Mutating a minibinder against an AAA domain-containing protein

The target is an AAA domain-containing protein from unclassified Sulfurimonas, possibly a single domain of it.

Target sequence: MLPCKPTEKYRFFLSPKKVDKTPLIMQTALELSSQPDTKLIVVSLGGFDEVQNYTLAQFCQENNIKHIYFKNLAKFPHGVKQIKKYDIVLVDTVSRKPCEAELIFDISFYRWMSKQISASFVLVTQEPRSFVEQTCFGDLPITQIIYQD

Starting binder: SDEFDLEDEEDLEDEDEEEEEEALEELRELEELLEIFRKVDPGDPGFPVLMRIILRLLMRVFLKNLAN

Computed backbone of the complex, before any changes:
Amino acid sequence: MLPCKPTEKYRFFLSPKKVDKTPLIMQTALELSSQPDTKLIVVSLGGFDEVQNYTLAQFCQENNIKHIYFKNLAKFPHGVKQIKKYDIVLVDTVSRKPCEAELIFDISFYRWMSKQISASFVLVTQEPRSFVEQTCFGDLPITQIIYQD
Amino acid sequence: SDEFDLEDEEDLEDEDEEEEEEALEELRELEELLEIFRKVDPGDPGFPVLMRIILRLLMRVFLKNLAN
């Protein structure tokens, strides 16, 4: 069964390293793309290192879903000008180890951003909620946690 | 559709070039700071200072482009 659908325009997908969130993003994108009069874009957001999700990009191309890749976090603020005109923005983020310095940075920016735009945060994880809340992920206003066995 | 290329396109292009050059320089500056940050040890006393500087710049650029 599909996860509970957020109502926010910007929908960020996060996961710890080694947890694959790509199938969820693809499923969400496909469902949303079937809605008439809904302009959807899928964003692959790099972090400090270029990390390109070729599976997601190929899926979007094959299904005529708009996709854009921002190589690093500096490009995302510039790219807002382009993506804000879409009705729904799905954002694939870089998976990182909990408490990694780069994750702390990412979370700090996303938390601030969540006060500026209509954003939801979906975390895909193999850990219970109590553990997640003790990591950097607990600093985000997570709207939904999807447990993966 | 480019609504800004109706009349006096040369003048509009010159202004667009200047704005584009400023945006590219801003982006280059941010990318350089991110590269420096990546190399700083999290235990370094400069780490939280550099993090705040970069975050402040990202926030400023984000707000500017959100408004435009």
């Amino acid at each position: 069964m599909l996860p509970c659908k957020p109502t926010e325009k910007y929908r960020f997908f996060l996961s710890p390293k080694k947890v694959d969130k790509t199938p969820l993003i693809m499923q969400t994108a496909l469902e949303l793309s079937s809605q008439p009069d809904t302009k959807l874009i899928v964003v692959s957001l790099g972090g400090f290192d270029e990390v390109q999700n070729y599976t997601l990009a190929q899926f979007c191309q094959e299904n005529n879903i708009k996709h854009i890749y921002f190589k690093n976090l500096a490009k995302f603020p510039h790219g807002v000008k382009q993506i804000k005109k879409y009705d729904i923005v799905l954002v694939d983020t870089v998976s990182r180890k909990p408490c990694e310095a780069e994750l702390i940075f990412d979370i700090s920016f996303y938390r601030w951003m969540s006060k500026q735009i209509s954003a939801s945060f979906v975390l895909v994880t193999q850990e219970p909620r109590s553990f997640v809340e003790q990591t950097c992920f607990g600093d985000l206003p997570i709207t939904q946690i999807i447990y993966q066995d | 559709s480019d609504e800004f290329d109706l009349e006096d396109e040369e003048d509009l292009e010159d202004e667009d070039e200047e704005e584009e050059e400023e945006a590219l320089e801003e982006l280059r500056e941010l990318e350089e700071l991110l590269e420096i940050f990546r190399k700083v040890d999290p235990g370094d006393p400069g780490f939280p200072v550099l993090m705040r500087i970069i975050l402040r710049l990202l926030m400023r650029v984000f707000l500017k482009n959100l408004a435009n």

Nothing here is measured experimentally: all structures and binding outcomes are computational predictions.

1. Leu27→Phe/Leu34→Tyr alters the binder's first helix, where Leu27 rests against target Ala74, Lys75 and His78, and Leu34 against target Phe48 and Ala74. Predicted affinity is roughly conserved, and the starting binder remains the working design. Phe27 loses target Ala74, while Tyr34 trades target Phe48 for Asn72 and Phe105. The larger rings seem to redistribute contacts without net benefit.

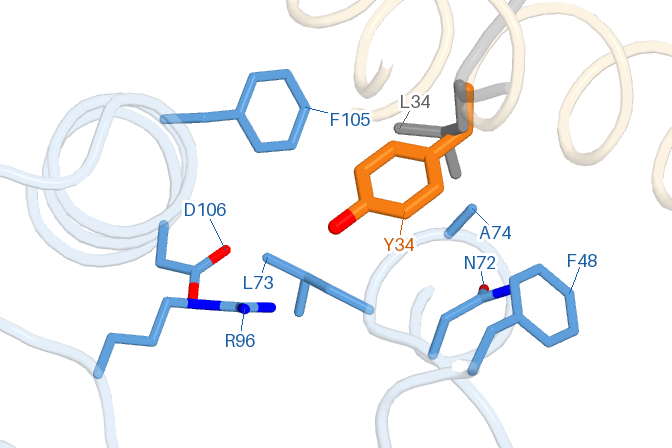
Leu34→Tyr near target Phe48, Asn72, Ala74 and Phe105, with the old side chain gray, the new one orange and target residues blue. Only one of the repeated predictions is pictured each time, with dashes for its possible hydrogen bonds; the text follows the consensus of the predictions, so the two can differ.

2. Phe4→Val/Leu27→Phe pairs the same change at 27 with one near the N-terminus, where Phe4 has no stable target contact. This candidate should bind about as avidly as the working design, which stays. Val4 also makes no lasting contact. Phe27 keeps the leucine's partners and adds target Lys71, apparently to little effect.

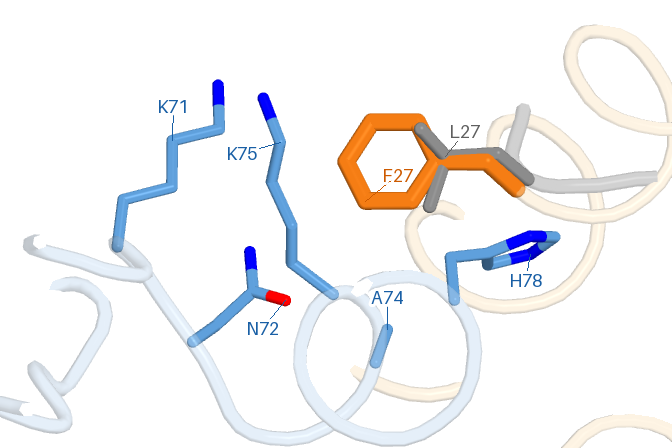
Leu27→Phe beside target Lys71, Ala74, Lys75 and His78.

3. Phe47→His/Ile54→Pro/Leu66→Ala changes the second helix. Phe47 touches target Ala101, Ile54 touches target Phe105, and Leu66 meets target Ile117 while its backbone hydrogen-bonds to target Lys84. The candidate is likely a far looser binder than the working design. No reliable pose emerges. Proline lacks the amide hydrogen a helix needs and may distort it, while the other mutations reduce hydrophobic surface.

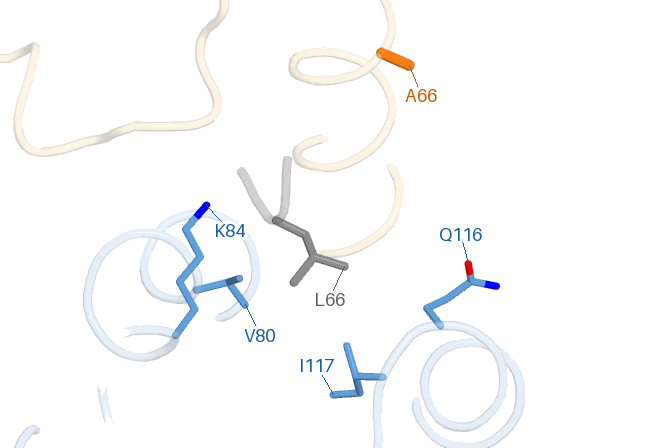
Leu66→Ala laid onto the earlier design's pose, near target Val80, Lys84 and Ile117.

4. Phe62→Tyr/Leu63→Arg/Leu66→His changes the far end of that helix. Phe62 nestles among target Pro77, Val80, Phe109, Trp112, Met113 and Ile117, with Leu63 on target Trp112 and Gln116, and Leu66 on target Ile117. Predicted binding deteriorates sharply. The complex cannot be modelled with confidence. Each replacement brings a polar group to a largely nonpolar surface, where shedding water is probably costly.

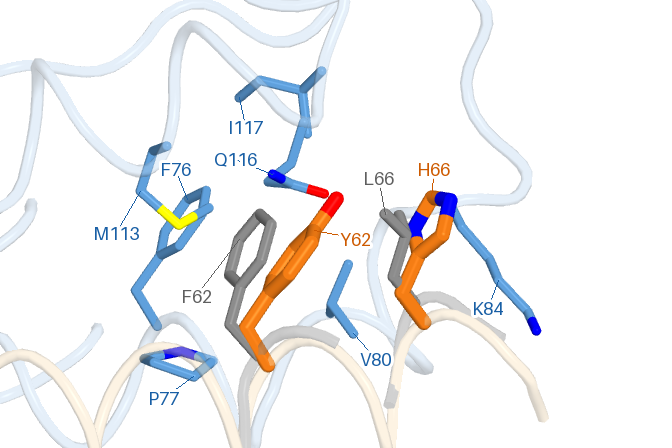
Phe62→Tyr and Leu66→His with target Pro77, Val80, Met113 and Ile117.

5. Leu55→Tyr/Leu58→Val/Leu66→Met again replaces Leu66, along with mid-helix Leu55, which lies on target Phe105, Ser108 and Phe109, and Leu58, which lies on target Leu73, Pro77, Phe105 and Phe109. Computed affinity declines steeply. The binder's placement is uncertain. Tyrosine may crowd the interface and valine may leave a gap, but their effects cannot be separated from the methionine's.

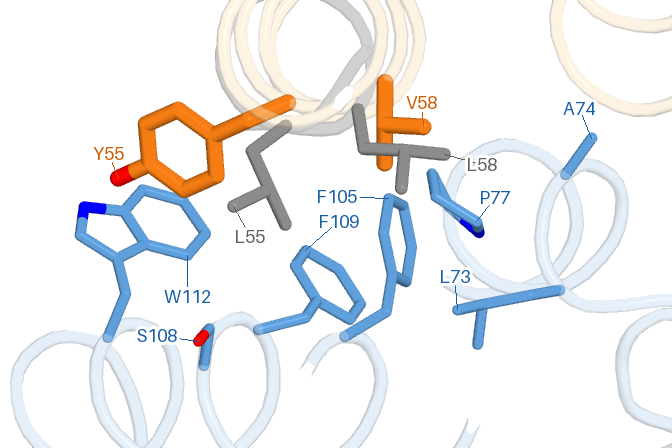
Leu55→Tyr and Leu58→Val laid onto the earlier design's pose, near target Leu73, Phe105 and Phe109.

6. Leu34→Tyr/Leu58→Phe puts a ring on each helix, replacing leucines that touch target Phe48 and Ala74 (from 34) and Leu73, Pro77, Phe105 and Phe109 (from 58). The candidate is predicted to gain affinity and becomes the working design. Tyr34 adds target Leu73 and Phe105 and hydrogen-bonds to target Asp106, while Phe58 adds target Ala74. Together they probably fill the hydrophobic patch better. Tyr34 brought no gain in candidate 1, so Phe58 or the pairing may be what matters.

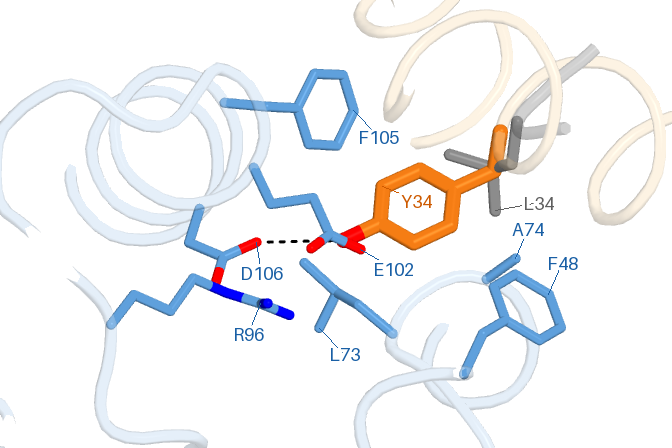
Leu34→Tyr among target Phe48, Leu73, Ala74, Phe105 and Asp106.

7. Glu31→Ser/Tyr34→Lys/Phe47→Asn replaces the new tyrosine, Phe47 (now on target Ala101 and Ile104) and first-helix Glu31, which hydrogen-bonds to target Asn72 and forms a salt bridge with target Lys75. Modelled affinity is severely compromised. Ser31 keeps only the hydrogen bond, Lys34 touches only target Phe105, and Asn47 disengages. Losing both aromatic packing and a charge pair plausibly explains the drop.

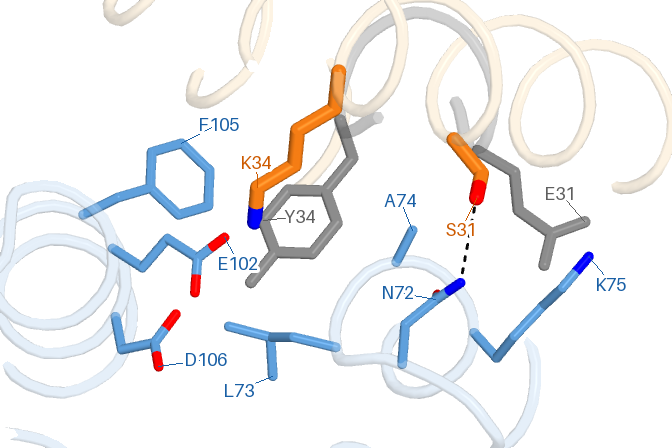
Tyr34→Lys and Glu31→Ser near target Asn72, Lys75, Phe105 and Asp106.

8. Phe47→Met/Leu55→Trp/Phe62→Val spans the second helix. Phe47 covers target Ala101 and Ile104, Leu55 sits by target Phe105, Ser108 and Phe109, and Phe62 fills the pocket between target Pro77 and Trp112. This candidate should bind far less avidly than the working design. It yields no dependable pose. All the replacements are hydrophobic, which points to shape: valine may underfill the pocket, and tryptophan may be too bulky.

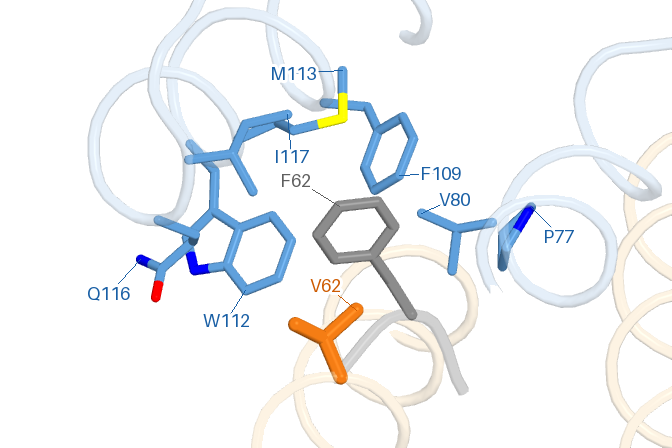
Phe62→Val laid onto the earlier design's pose, among target Pro77, Phe109, Trp112 and Met113.

9. Glu3→Tyr/Leu27→Phe/Met51→Lys replaces Glu3, in a loop with no stable target contact, Leu27, against target Lys75 and His78, and second-helix Met51, against target Ile104 and Phe105. The candidate is likely a tighter binder and becomes the working design, carrying all three mutations. Tyr3 stays unengaged, and Phe27 meets target Ala74 and Lys75. Lys51 lies along target Phe105 and hydrogen-bonds to target Ser108. Its nonpolar stem and polar tip may suit this spot, though no candidate tests it alone.

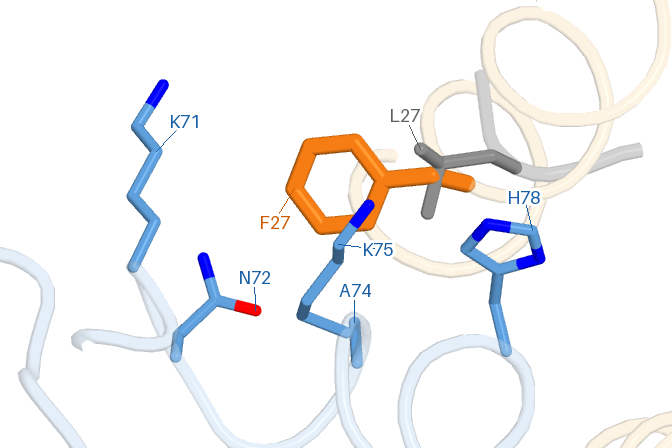
Leu27→Phe near target Ala74, Lys75 and His78.

10. Leu30→Phe/Phe47→Tyr/Leu55→Val involves both helices. Leu30 touches target Pro77, Phe47 touches target Ala101 and Ile104, and Leu55 touches target Phe105, Ser108 and Phe109. Predicted binding deteriorates badly. The pose shifts: Phe30 loses steady contact, Tyr47 moves to target Phe105, and Val55 retains only target Phe109. Valine's shorter reach may contribute to the poorer fit.

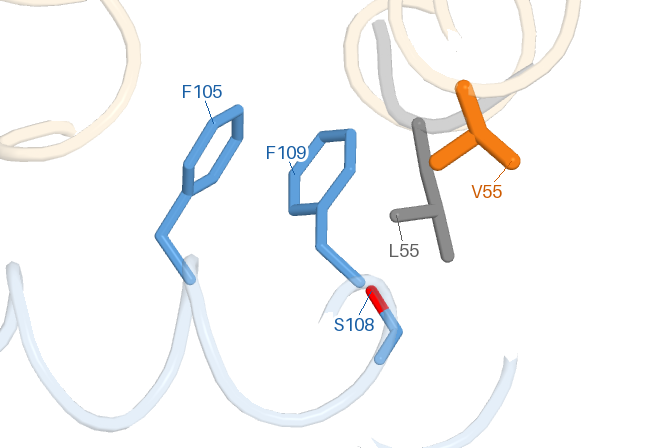
Leu55→Val facing target Phe105, Ser108 and Phe109.

11. Glu26→Leu/Leu55→Phe/Phe58→Gln changes first-helix Glu26, which just grazes target His78, and the central pair Leu55 and Phe58, both on target Phe105 and Phe109. Expected affinity declines greatly. Leu26 makes no stable contact, Phe55 trades target Phe105 for Trp112, and Gln58 loses target Leu73 and Ala74. A polar amide is probably a poor substitute for a ring in this hydrophobic center.

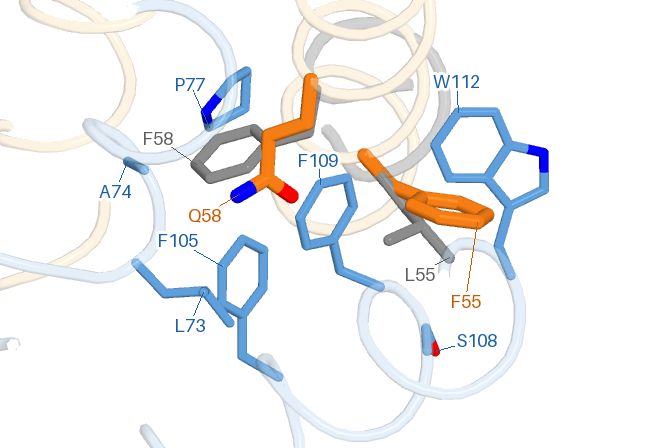
Phe58→Gln and Leu55→Phe near target Leu73, Ala74, Phe105, Phe109 and Trp112.

12. Phe27→Leu/Phe62→Ile/Asn65→Ala replaces Phe27, on target Ala74 and Lys75, the pocket-filling Phe62, and second-helix Asn65, which hydrogen-bonds to the backbone of target Pro77. The candidate is predicted to lose much of its affinity. Leu27 moves to target Pro77 and His78, Ile62 no longer reaches target Met113 or Ile117, and Ala65 forfeits the bond to Pro77. Leucine served at 27 in earlier working designs, so the second-helix losses are likelier causes.

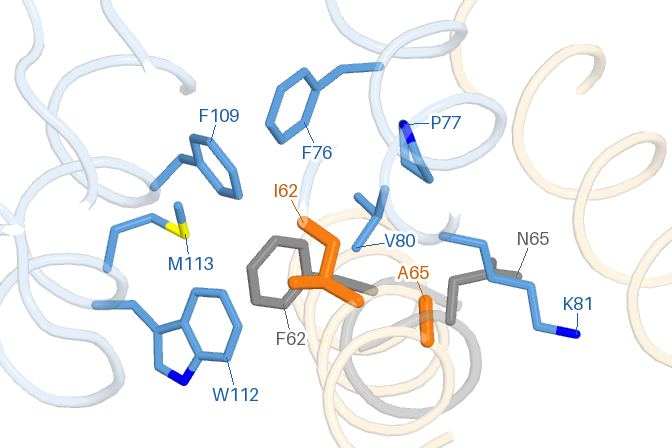
Phe62→Ile and Asn65→Ala with target Pro77, Val80, Trp112 and Met113.

13. Phe27→Gln/Phe37→Leu/Asn68→Asp replaces first-helix rings that touch target Ala74 and Lys75 (from 27) and Ala101 and Phe105 (from 37), plus the terminal Asn68, whose backbone bonds to target Lys84. Computed affinity improves, and all three mutations enter the working design. Gln27 hydrogen-bonds to target His78 and the backbone of target Ala74. Leu37 keeps target Phe105, and Asp68 adds a salt bridge with target Lys81. Polar partners may suit this lysine-rich rim, although the credit cannot be divided.

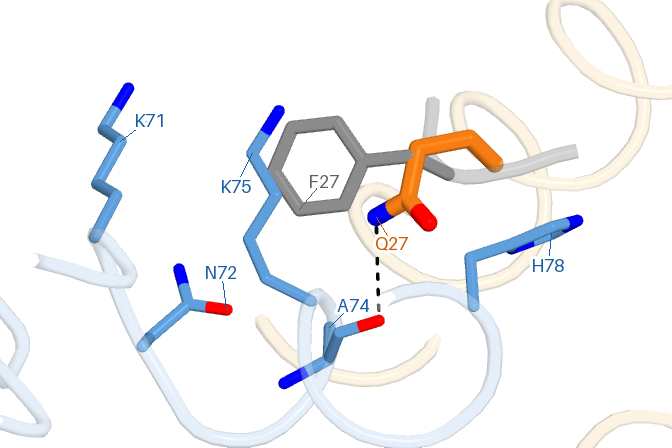
Phe27→Gln beside target Ala74, Lys75 and His78.

14. Gln27→Leu/Leu30→Ile/Arg38→Pro alters the first helix, where Gln27 bonds to target Ala74 and His78, Leu30 touches target Pro77, and Arg38 lies on target Phe48. This candidate should bind about as avidly as the working design, which is kept. Leu27 loses the hydrogen bonds, Ile30 adds target Ala74, and Pro38 meets target Glu102. Binder Glu35 gains a salt bridge with target Lys71, so gains may offset losses. Proline is perhaps tolerated because it sits near the helix's end.

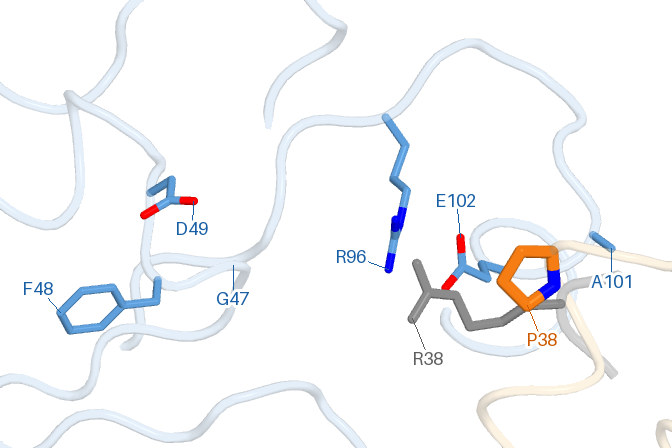
Arg38→Pro near target Phe48, Asp49 and Glu102.

15. Arg38→Met/Leu63→Tyr/Asn65→Leu replaces Arg38, on target Phe48, Leu63, on target Trp112 and Gln116, and Asn65, which bonds to target Pro77 and, through its own backbone, target Lys84. The candidate is likely far looser than the working design. Met38 moves to target Ala101 and Glu102, and Tyr63 hydrogen-bonds to target Gln116. Leu65 loses both of the asparagine's bonds, and binder Glu26 and Gln27 lose theirs to target His78. This depleted polar network may account for the fall.

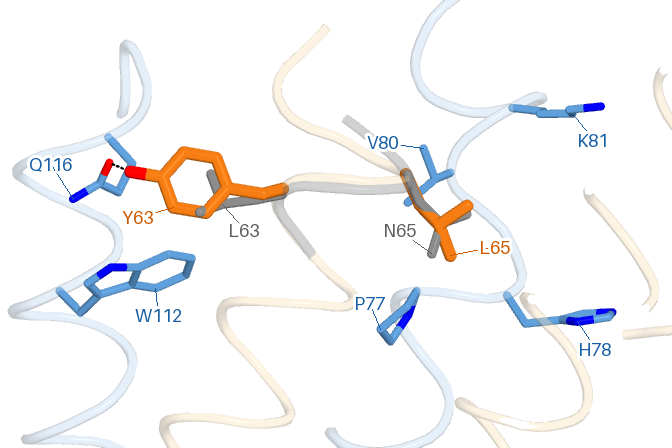
Asn65→Leu and Leu63→Tyr near target Pro77, His78, Trp112 and Gln116.

16. Ala23→Glu/Leu30→Trp changes first-helix residues that brush target His78 and rest on target Pro77, respectively. Predicted binding deteriorates, and the working design stays. Glu23 finds no steady partner, while Trp30 touches target Pro77 and His78. Binder Glu26 loses its bond to target His78, and Gln27 its bond to target Ala74, suggesting that the large indole displaces its neighbors.

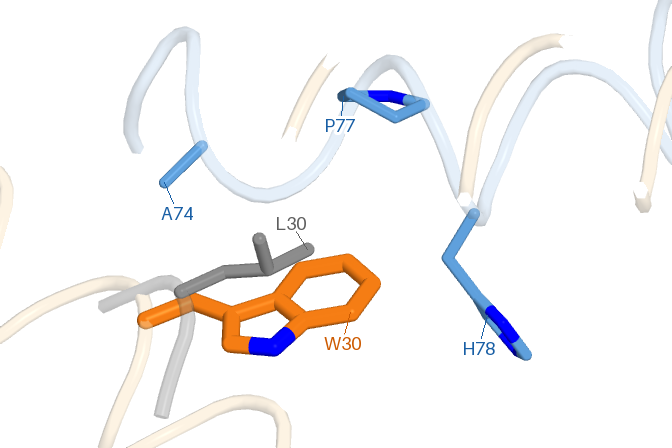
Leu30→Trp against target Ala74, Pro77 and His78.

The best design is candidate 13, which differs from the start by Glu3→Tyr/Leu27→Gln/Leu34→Tyr/Phe37→Leu/Met51→Lys/Leu58→Phe/Asn68→Asp. It is predicted to bind far better than the starting binder, with a confidently modelled interface.

Final sequence: SDYFDLEDEEDLEDEDEEEEEEALEEQRELEELYEILRKVDPGDPGFPVLKRIILRLFMRVFLKNLAD

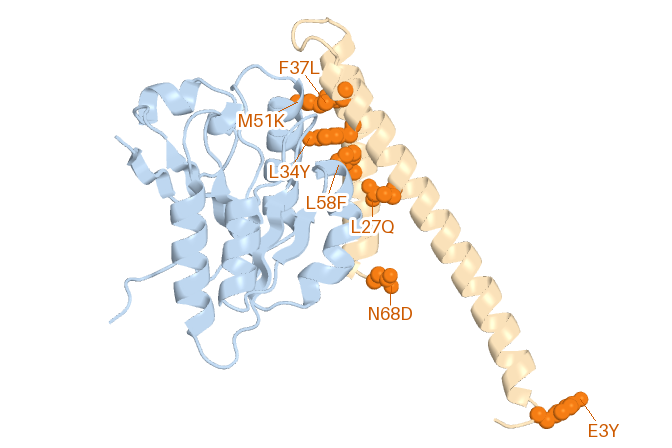
The final complex, with the target pale blue, the binder pale orange and side chains that differ from the start as orange spheres.

The predictions favor a closely fitted hydrophobic center on target Leu73, Pro77, Phe105, Phe109 and Trp112. The binder supplies it with phenylalanine at 58 and 62 and leucine at 55, flanked by Phe47, Ile54, Leu63 and Leu66. Tyrosine suits binder position 34, where it packs its ring and hydrogen-bonds to target Glu102 and Asp106. Lysine fits at 51, reaching past target Phe105 to Ser108.

At the rim, they favor polar and acidic partners: binder Glu26 and Gln27 for target His78, Glu31 for target Lys75, Asn65 for the backbone of target Pro77, and Asp68 for target Lys81. Binder positions 27 and 38 appear fairly permissive, and 30 accepts leucine or isoleucine.

Since mutations always come in groups, the cautions are inferences. The predictions argue against smaller or more polar side chains at binder positions 47, 58 and 62, resizing Leu55, rings at 30, proline within the second helix, and giving up the hydrogen bonding of Tyr34 or Asn65.